# Fitting a Helical Minibinder to the ArlS Kinase Domain

A protein surface that mixes oily and polar side chains sets a binder two tasks: it must cover the hydrocarbon closely, and it must leave the polar groups with either a partner or access to water. The histidine kinase domain of ArlS, a signal transduction protein of Staphylococcus aureus, offered such a surface, largely helical, with leucines and isoleucines set among amides and charges. The starting binder was a 63-residue miniprotein of two helices.

Target sequence: DASHELRTPLQIIQGHLNLIQRWGKKDPAVLEESLNISIEEMNRIIKLVEELLELTKGDVNDISSEAQTVHINDEIRSRIHSLKQLHPDYQFDTDLTSKNLEIKMKPHQFEQLFLIFIDNAIKYDVKNKKIKVKTRLKNKQKIIEITDHGIGIPEEDQDFIFDRFYRVDKSRSRSQGGNGLGLSIAQKIIQLNGGSIKIKSEINKGTTFKIIF

Starting binder: QSRIEQLIAQLRAARRLVRRRGKKFRENGGNPEIIAILALLRGVFSELLEQILEIYREIKRER

Co-folded model of the target and the binder:
Amino acid sequence: DASHELRTPLQIIQGHLNLIQRWGKKDPAVLEESLNISIEEMNRIIKLVEELLELTKGDVNDISSEAQTVHINDEIRSRIHSLKQLHPDYQFDTDLTSKNLEIKMKPHQFEQLFLIFIDNAIKYDVKNKKIKVKTRLKNKQKIIEITDHGIGIPEEDQDFIFDRFYRVDKSRSRSQGGNGLGLSIAQKIIQLNGGSIKIKSEINKGTTFKIIF
Amino acid sequence: QSRIEQLIAQLRAARRLVRRRGKKFRENGGNPEIIAILALLRGVFSELLEQILEIYREIKRER
Repeated sequence: DASHELRTPLQIIQGHLNLIQRWGKKDPAVLEESLNISIEEMNRIIKLVEELLELTKGDVNDISSEAQTVHINDEIRSRIHSLKQLHPDYQFDTDLTSKNLEIKMKPHQFEQLFLIFIDNAIKYDVKNKKIKVKTRLKNKQKIIEITDHGIGIPEEDQDFIFDRFYRVDKSRSRSQGGNGLGLSIAQKIIQLNGGSIKIKSEINKGTTFKIIF
Repeated sequence: QSRIEQLIAQLRAARRLVRRRGKKFRENGGNPEIIAILALLRGVFSELLEQILEIYREIKRER
């Protein structure tokens, strides 16, 4: 499936190079348009390759990034501090349990996991710009909830949002720079560390991702 | 002018990325299926690079 997702942009580039060879000498508009399309598809391929390689780091034991004790609330506070600087127009509310939440996992995987859900929340909440992060310890389960107040995810799409390359709105994929890999990477990180994920979303009310370790 | 040169540079960089990352990934015992995908991409990038270089030479010859 990864090779299938890479085939489409490669075929688009090859088709446009063929168009240039046939018509590009006669028509500067064909030349320019086909080159622009090919350049954008190359940008997409490069991004897909980089994300594919990042997705597979969990399959290869990275000696420099061993599993360590991650203090979930401390990591969330640190990331929220940085996110406020990068997105000053967003309000980040935290409701973090006073109980000790620890998990043994690679710290860069936790950071990546958290940022994927935050980036997703920002993408879908362009109007209210309010994101809430909540942690709890319930029945020995370590629960992280990330809530946005955006447009929500249609019920028919909710079963598929974790599939590689799936997009709720295909027309937005090029304008927003997304490639449909973020949530699938997050799901893989969660599974590798023994967790699960649930979604609660309603159109025009927002989305909550519930991560359970 | 610069658009063709930009695409050529992208293809060279992508081929270099795949070659370098593929070698490191293989040496670390990476998934053989992913290694095969990277090798395939390296070949495809080389073919596309040859094609765009030929187009570039033809365009320069016409001027």

All structures and outcomes here were predicted by a structural model and, though plausible, have not been verified by experiment. Each variant was made from, and compared with, the working design, meaning the best binder up to that point.

## 1. Variant I34L

Ile34, on the binder's second helix, lay against target Leu52 and Thr56. The mutation I34L moved the branch point of its side chain. Predicted binding was unchanged, and isoleucine stayed. Leucine kept Thr56 but lost Leu52, suggesting that the exact shape of this hydrophobic residue mattered little.

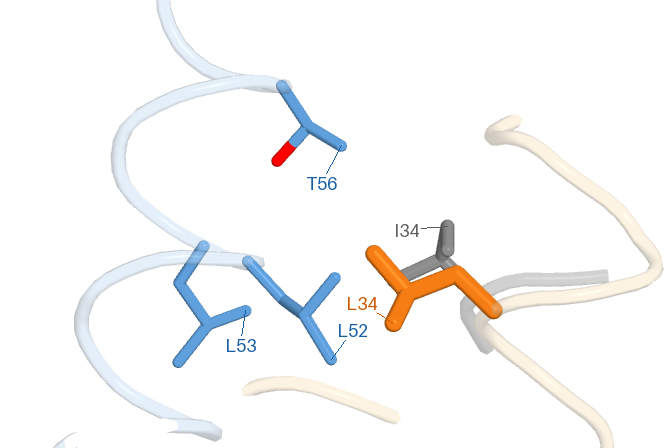
I34L near target Leu52, Leu53 and Thr56, with the old side chain in gray, the new one in orange and target residues in blue. These views use one predicted model apiece and draw its polar contacts as dashes; the discussion ignores those that don't recur across predictions.

## 2. Variant Q6L

On the binder's first helix, Gln6 rested on target Ile39, and Q6L replaced its amide with hydrocarbon. By the model, this neither helped nor hurt, so it was not kept. Leucine touched the same isoleucine, which the carbon atoms of glutamine may already have covered adequately.

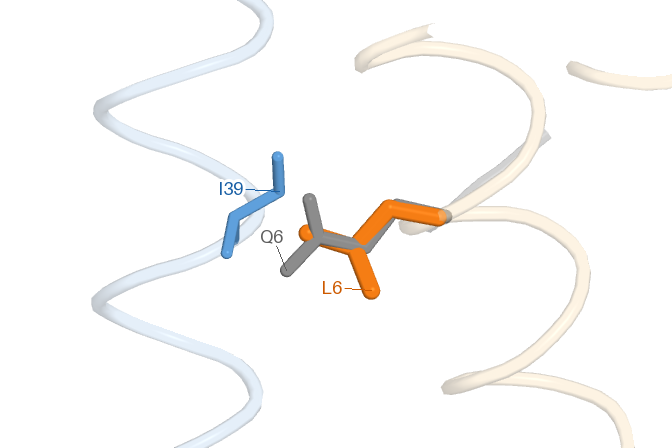
Q6L beside target Ile39.

## 3. Variant I4M, L48W

Binder Ile4, near the start of the first helix, touched target Leu35, while Leu48, midway along the second, met target Ile13, Gln14 and Leu17. The mutations I4M and L48W enlarged their reach.

Predicted binding was improved, and the variant became the working design. Methionine extended to target Leu31. Tryptophan retained leucine's partners, added target Leu10 and Met42, and formed a hydrogen bond with Gln14, although binder Leu41, Val44 and Ile52 gave up some packing. An indole plausibly suited this patch because it offers a broad nonpolar face with a hydrogen bond donor at its edge. Neither mutation was tested alone, so the credit could not be divided.

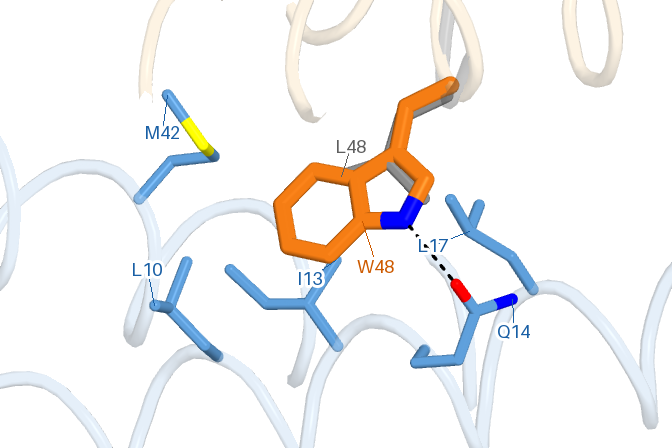
L48W among target Leu10, Ile13, Gln14, Leu17 and Met42, with the earlier binder superimposed on the variant's pose.

## 4. Variant V44Y, W48S

V44Y placed a ring where binder Val44 only grazed target Leu10, and W48S exchanged the indole spanning target Leu10, Ile13, Gln14, Leu17 and Met42 for a small polar group. The pair was expected to hurt binding and was discarded. Tyrosine did settle against Leu10, but serine hardly reached Gln14 and Leu17, and binder Met4 lost target Leu31. Uncovering the hydrophobic patch was the likeliest cost, though the tyrosine may have contributed.

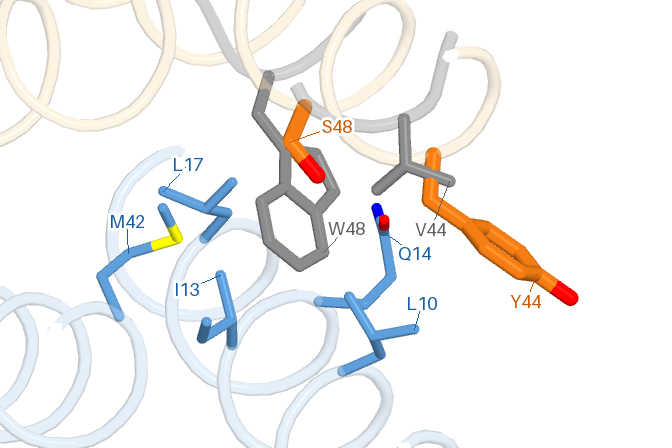
W48S and V44Y with target Leu10, Ile13, Gln14, Leu17 and Met42.

## 5. Variant E33T, W48F

Binder Glu33 sat near the like charge of target Asp1, and Trp48 covered the patch around target Ile13. E33T removed the charge, while W48F substituted a smaller ring. Predicted binding held level, and the working design stood.

Threonine formed a hydrogen bond with target Gln112. Phenylalanine kept target Leu10, Ile13, Gln14 and Leu17 but lost Met42, and binder Gln51 took over hydrogen bonding to Gln14. Aromatic coverage may therefore have mattered more than the indole's own hydrogen bond, unless the threonine masked a loss.

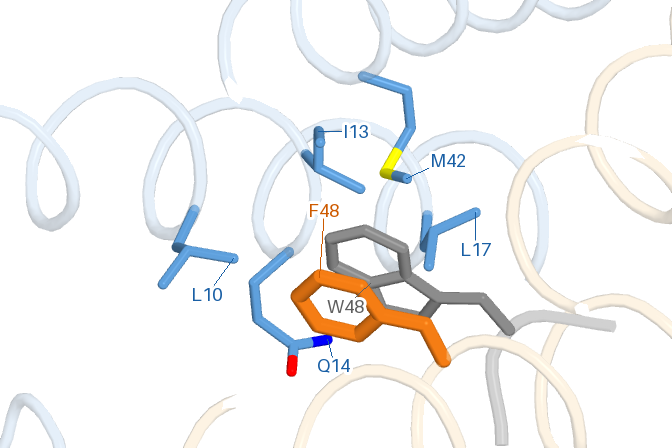
W48F with target Leu10, Ile13, Gln14, Leu17 and Met42.

## 6. Variant R21N

Arg21, on the binder's first helix, leaned on target Leu53. R21N made it short and neutral. The model judged this variant more likely to bind, and it became the working design.

Asparagine still touched Leu53, so the local contact did not explain the gain. The additions were on the second helix, where binder Leu40 met target Leu181, Val44 met target Arg164, and Glu47 formed a salt bridge with that same loop arginine. Removing the long cation may have let the binder settle slightly differently.

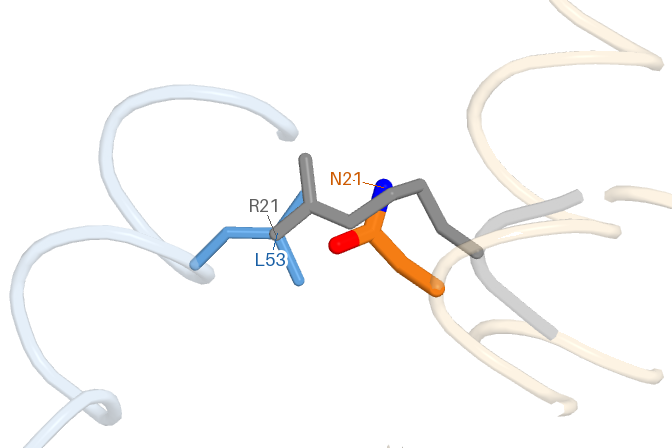
R21N beside target Leu53.

## 7. Variant I55V, E58D

Toward the end of the binder's second helix, Ile55 contacted target Ile20 and Gln21, and Glu58 paired with target Lys25. I55V and E58D shortened each by one carbon. No change in binding was predicted, and neither was retained. Valine kept both partners and aspartate kept the salt bridge, so preserving the chemistry apparently sufficed despite the shorter reach.

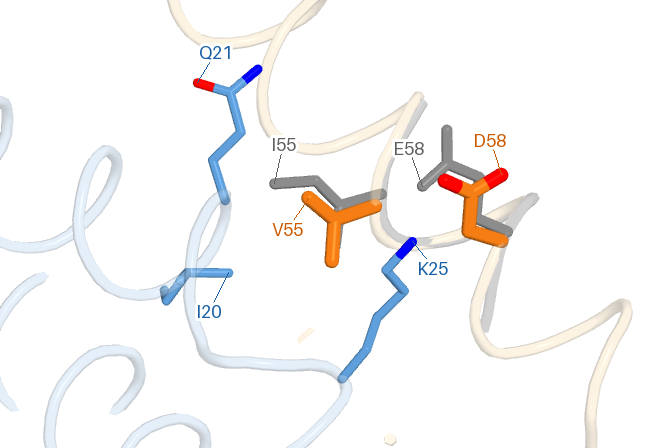
I55V and E58D with target Ile20, Gln21 and Lys25.

## 8. Variant Q6V, L38V

Q6V and L38V introduced valines at binder Gln6, which lay on target Ile39, and Leu38, which only brushed target Val49 and Leu53. Predicted binding was reduced, and the variant was dropped. Val6 still met Ile39 and Val38 remained marginal, but binder Pro32, Glu33 and Leu40 lost target Gln109, Gln112 and Arg164, respectively. Valine's early branching is unfavorable in helices and may have disturbed the binder, though neither mutation could be singled out.

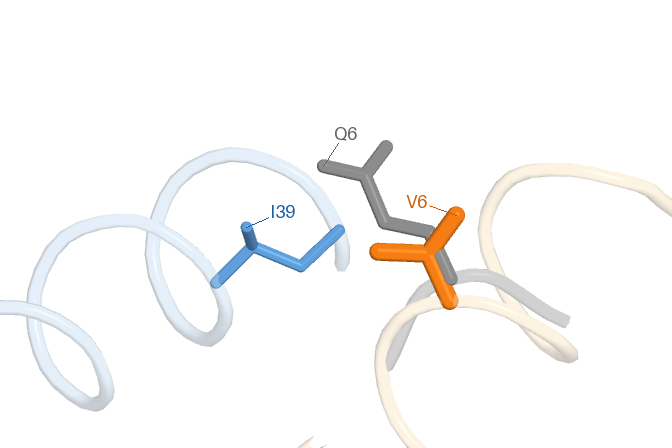
Q6V beside target Ile39.

## 9. Variant G29M, L40G

Gly29, in the binder's connecting loop, had no lasting target partner, whereas Leu40 lay against target Arg164 and Leu181. G29M added a side chain and L40G removed one. By the model, the variant was less likely to bind, so it was set aside. Neither new residue held a contact, and the binder adopted a different pose. Glycine often eases turns but destabilizes helices, so either mutation could have been responsible.

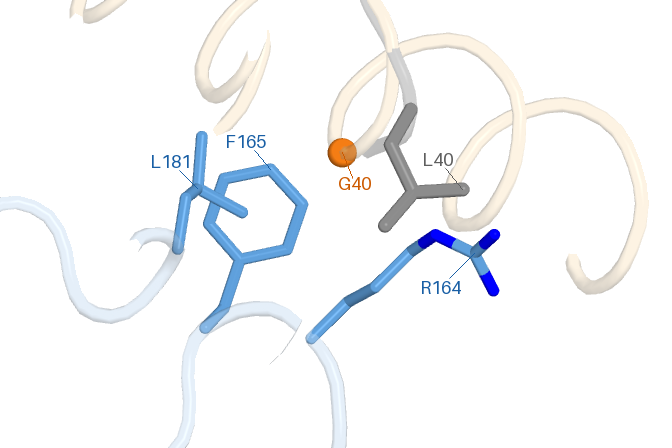
L40G near target Arg164, Phe165 and Leu181, with the earlier binder superimposed on the variant's pose.

## 10. Variant L11I, I52V

Binder Leu11 touched target Met42, and binder Ile52 skimmed target Leu17 and Leu35. L11I and I52V kept both positions aliphatic. Predicted binding was essentially the same, and the working design remained. Isoleucine preserved the Met42 contact and valine rested on Leu17. Nearby contacts were both gained and lost, perhaps canceling out.

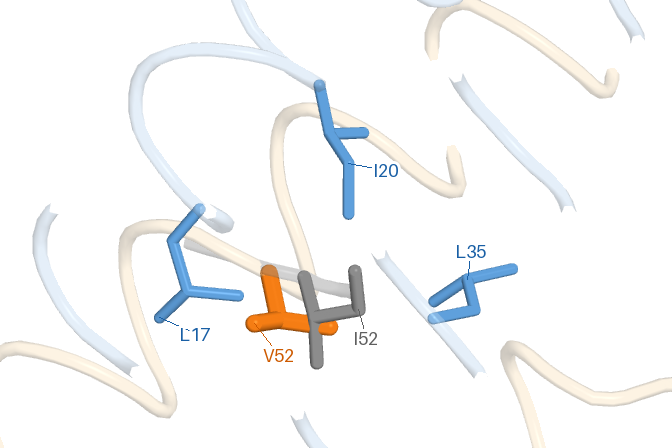
I52V with target Leu17, Ile20 and Leu35.

## 11. Variant G43D, I59L

G43D put an acid at binder Gly43, just within reach of target Arg164, and I59L reshaped binder Ile59, which contacted target Leu31. The pair was not expected to alter binding and was not adopted. Leucine kept Leu31 and added target Lys25, but aspartate formed no salt bridge with Arg164. An opposite charge in the vicinity was apparently not enough without suitable geometry.

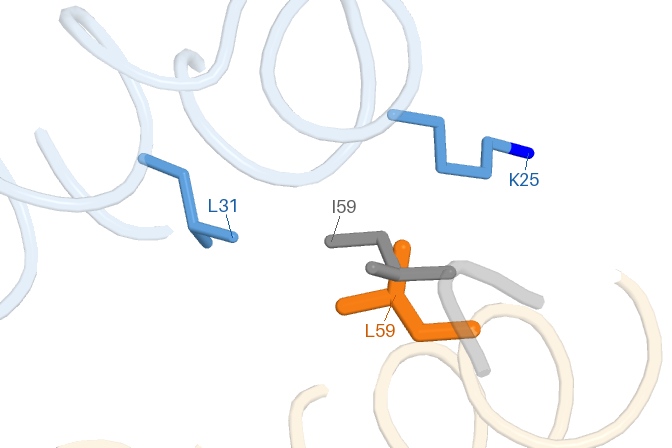
I59L with target Lys25 and Leu31.

## 12. Variant L17Y

The binder's Leu17, on its first helix, covered target Val49 and Leu53 before L17Y introduced a phenol. Predicted binding stayed about level, and leucine was retained. Tyrosine kept Leu53 but traded Val49 for target Glu50, and a few second-helix contacts lapsed. The ring seemed to shift the coverage without improving it.

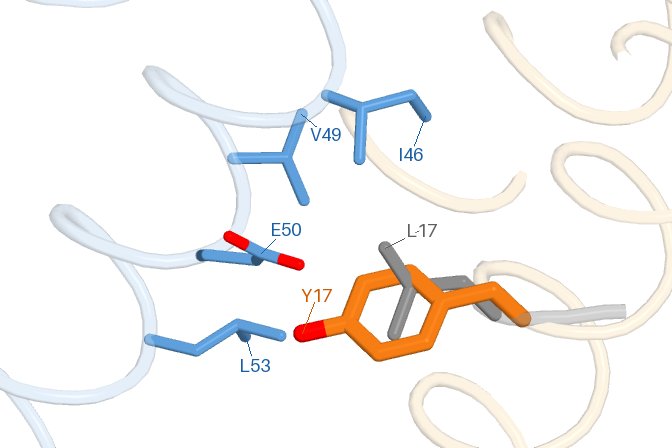
L17Y with target Ile46, Val49, Glu50 and Leu53.

## 13. Variant V44I, Q51H

Binder Val44 touched target Arg164 and Phe165, while binder Gln51 made hydrogen bonds to target Gln21 and the backbone of target Leu17. With V44I and Q51H, predicted binding was unchanged, and neither was carried forward. Isoleucine kept Arg164 and exchanged Phe165 for target Leu10, while histidine found no stable partner. The glutamine's bonds may have been worth little, since water can also satisfy exposed polar groups.

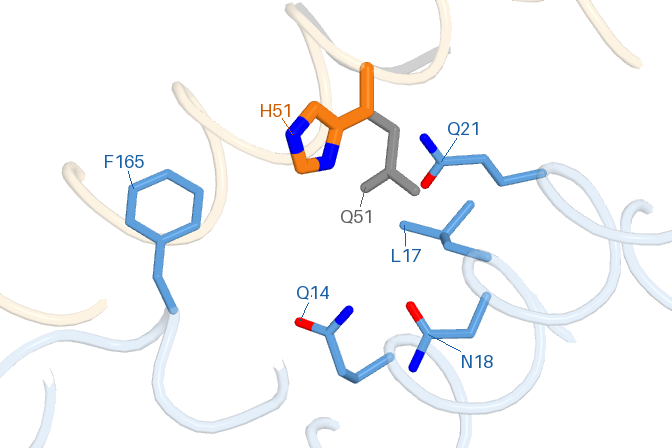
Q51H near target Gln14, Leu17, Asn18, Gln21 and Phe165.

## 14. Variant N21D, L40W

N21D added a negative charge where binder Asn21 met target Leu53, and L40W enlarged binder Leu40, the partner of target Arg164 and Leu181. This combination was expected to hurt binding and was rejected. Aspartate still touched Leu53, but tryptophan left leucine's partners for target Leu10, and binder Pro32, Glu33 and Val44 lost contacts. The cost could have come from placing a charge against hydrocarbon, from an oversized ring, or from both.

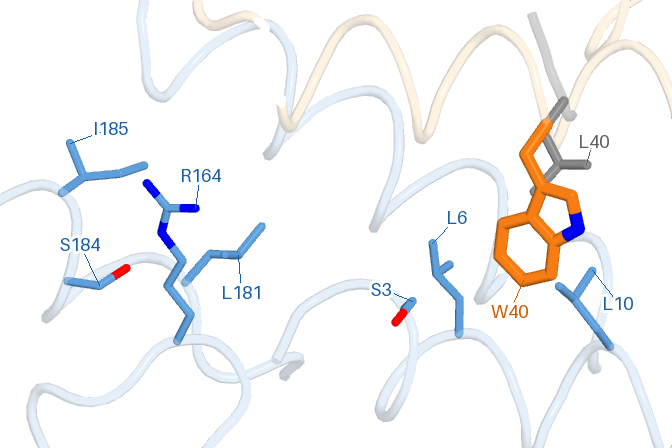
L40W with target Leu6, Leu10, Arg164, Leu181 and Ile185.

## 15. Variant A14K

Ala14, midway along the binder's first helix, set its methyl group against target Ile46. A14K replaced it with a long, charged side chain. Predicted binding was sharply reduced, and alanine stayed.

Lysine kept Ile46 and even formed a salt bridge with target Glu50, while the second helix gained some packing. However, binder Gln6 lost target Ile39, Leu7 lost target Ser38, and Gln10 lost its hydrogen bond to the Ile39 backbone. The helices probably approached too closely here to admit lysine without prying the first helix away.

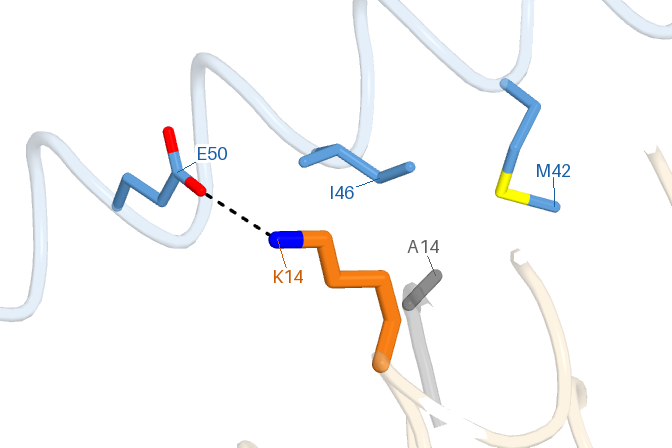
A14K with target Met42, Ile46 and Glu50.

## 16. Variant Q51R

Q51R lengthened and charged binder Gln51, the hydrogen bond partner of target Gln21 and the target Leu17 backbone. The model predicted no real difference, so glutamine remained. Arginine bonded to target Asn18 and Gln21 instead. Together with the histidine variant, this suggested a permissive polar position.

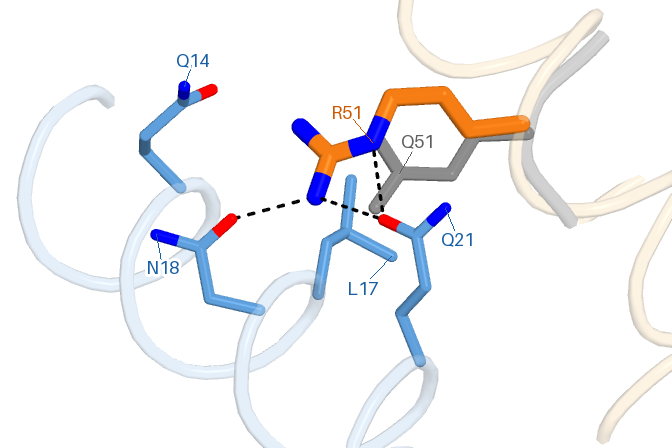
Q51R with target Gln14, Leu17, Asn18 and Gln21.

## 17. Variant L40F

L40F put a phenyl ring in place of binder Leu40, which lay against target Arg164 and Leu181. Predicted binding was unchanged, and the mutation was not kept. Like tryptophan, phenylalanine turned to target Leu10, and the contacts of binder Pro32 and Glu33 lapsed. Those losses were thus tolerable, which suggested that the decline in variant 14 arose from Asp21 or from the indole's greater bulk.

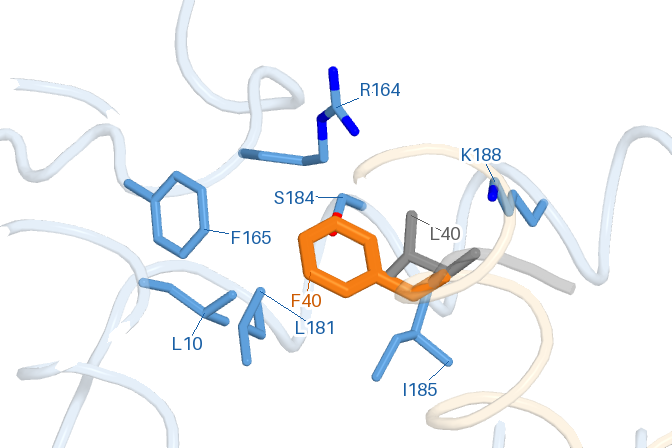
L40F with target Leu10, Arg164, Phe165, Leu181 and Ile185.

## What the target asked of a binder

The best design was variant 6, carrying I4M, L48W and R21N. Its predicted binding was greatly improved over the start, and its interface was modelled with confidence.

Final binder: QSRMEQLIAQLRAARRLVRRNGKKFRENGGNPEIIAILALLRGVFSEWLEQILEIYREIKRER

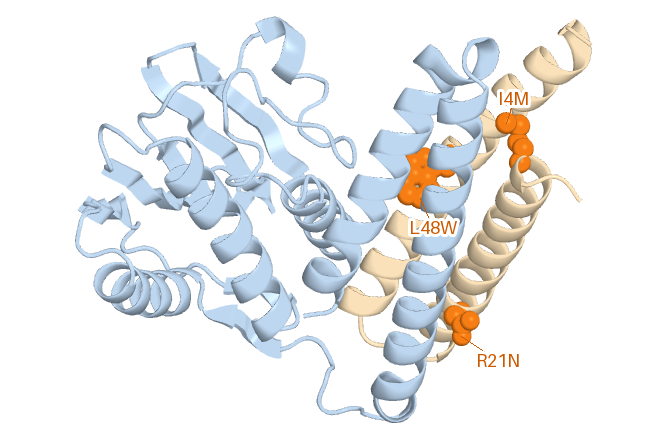
The final complex, with the target in pale blue, the binder in pale orange and the side chains of I4M, R21N and L48W as orange spheres.

The predictions favored two helices laying mostly hydrophobic faces along the target. On the first, binder Met4, Leu7, Leu11, Leu17 and Phe25 followed a strip from target Leu31 to Val60. Small alanine suited binder position 14, opposite target Ile46, and neutral asparagine was preferred to arginine at position 21.

On the second helix, the predictions favored a large aromatic at binder position 48, covering target Leu10, Ile13 and Leu17, supported by hydrophobic residues at 40, 41, 44, 45, 55 and 59. Acids at binder positions 47 and 58 complemented target Arg164 and Lys25, while position 51 accepted varied polar side chains.

Above all, the model disfavored lysine at binder position 14, despite its salt bridge. Also to be avoided, on the less certain evidence of paired mutations, were serine at 48 with tyrosine at 44, glycine at 40 with methionine at 29, aspartate at 21 with tryptophan at 40, and valines at both 6 and 38.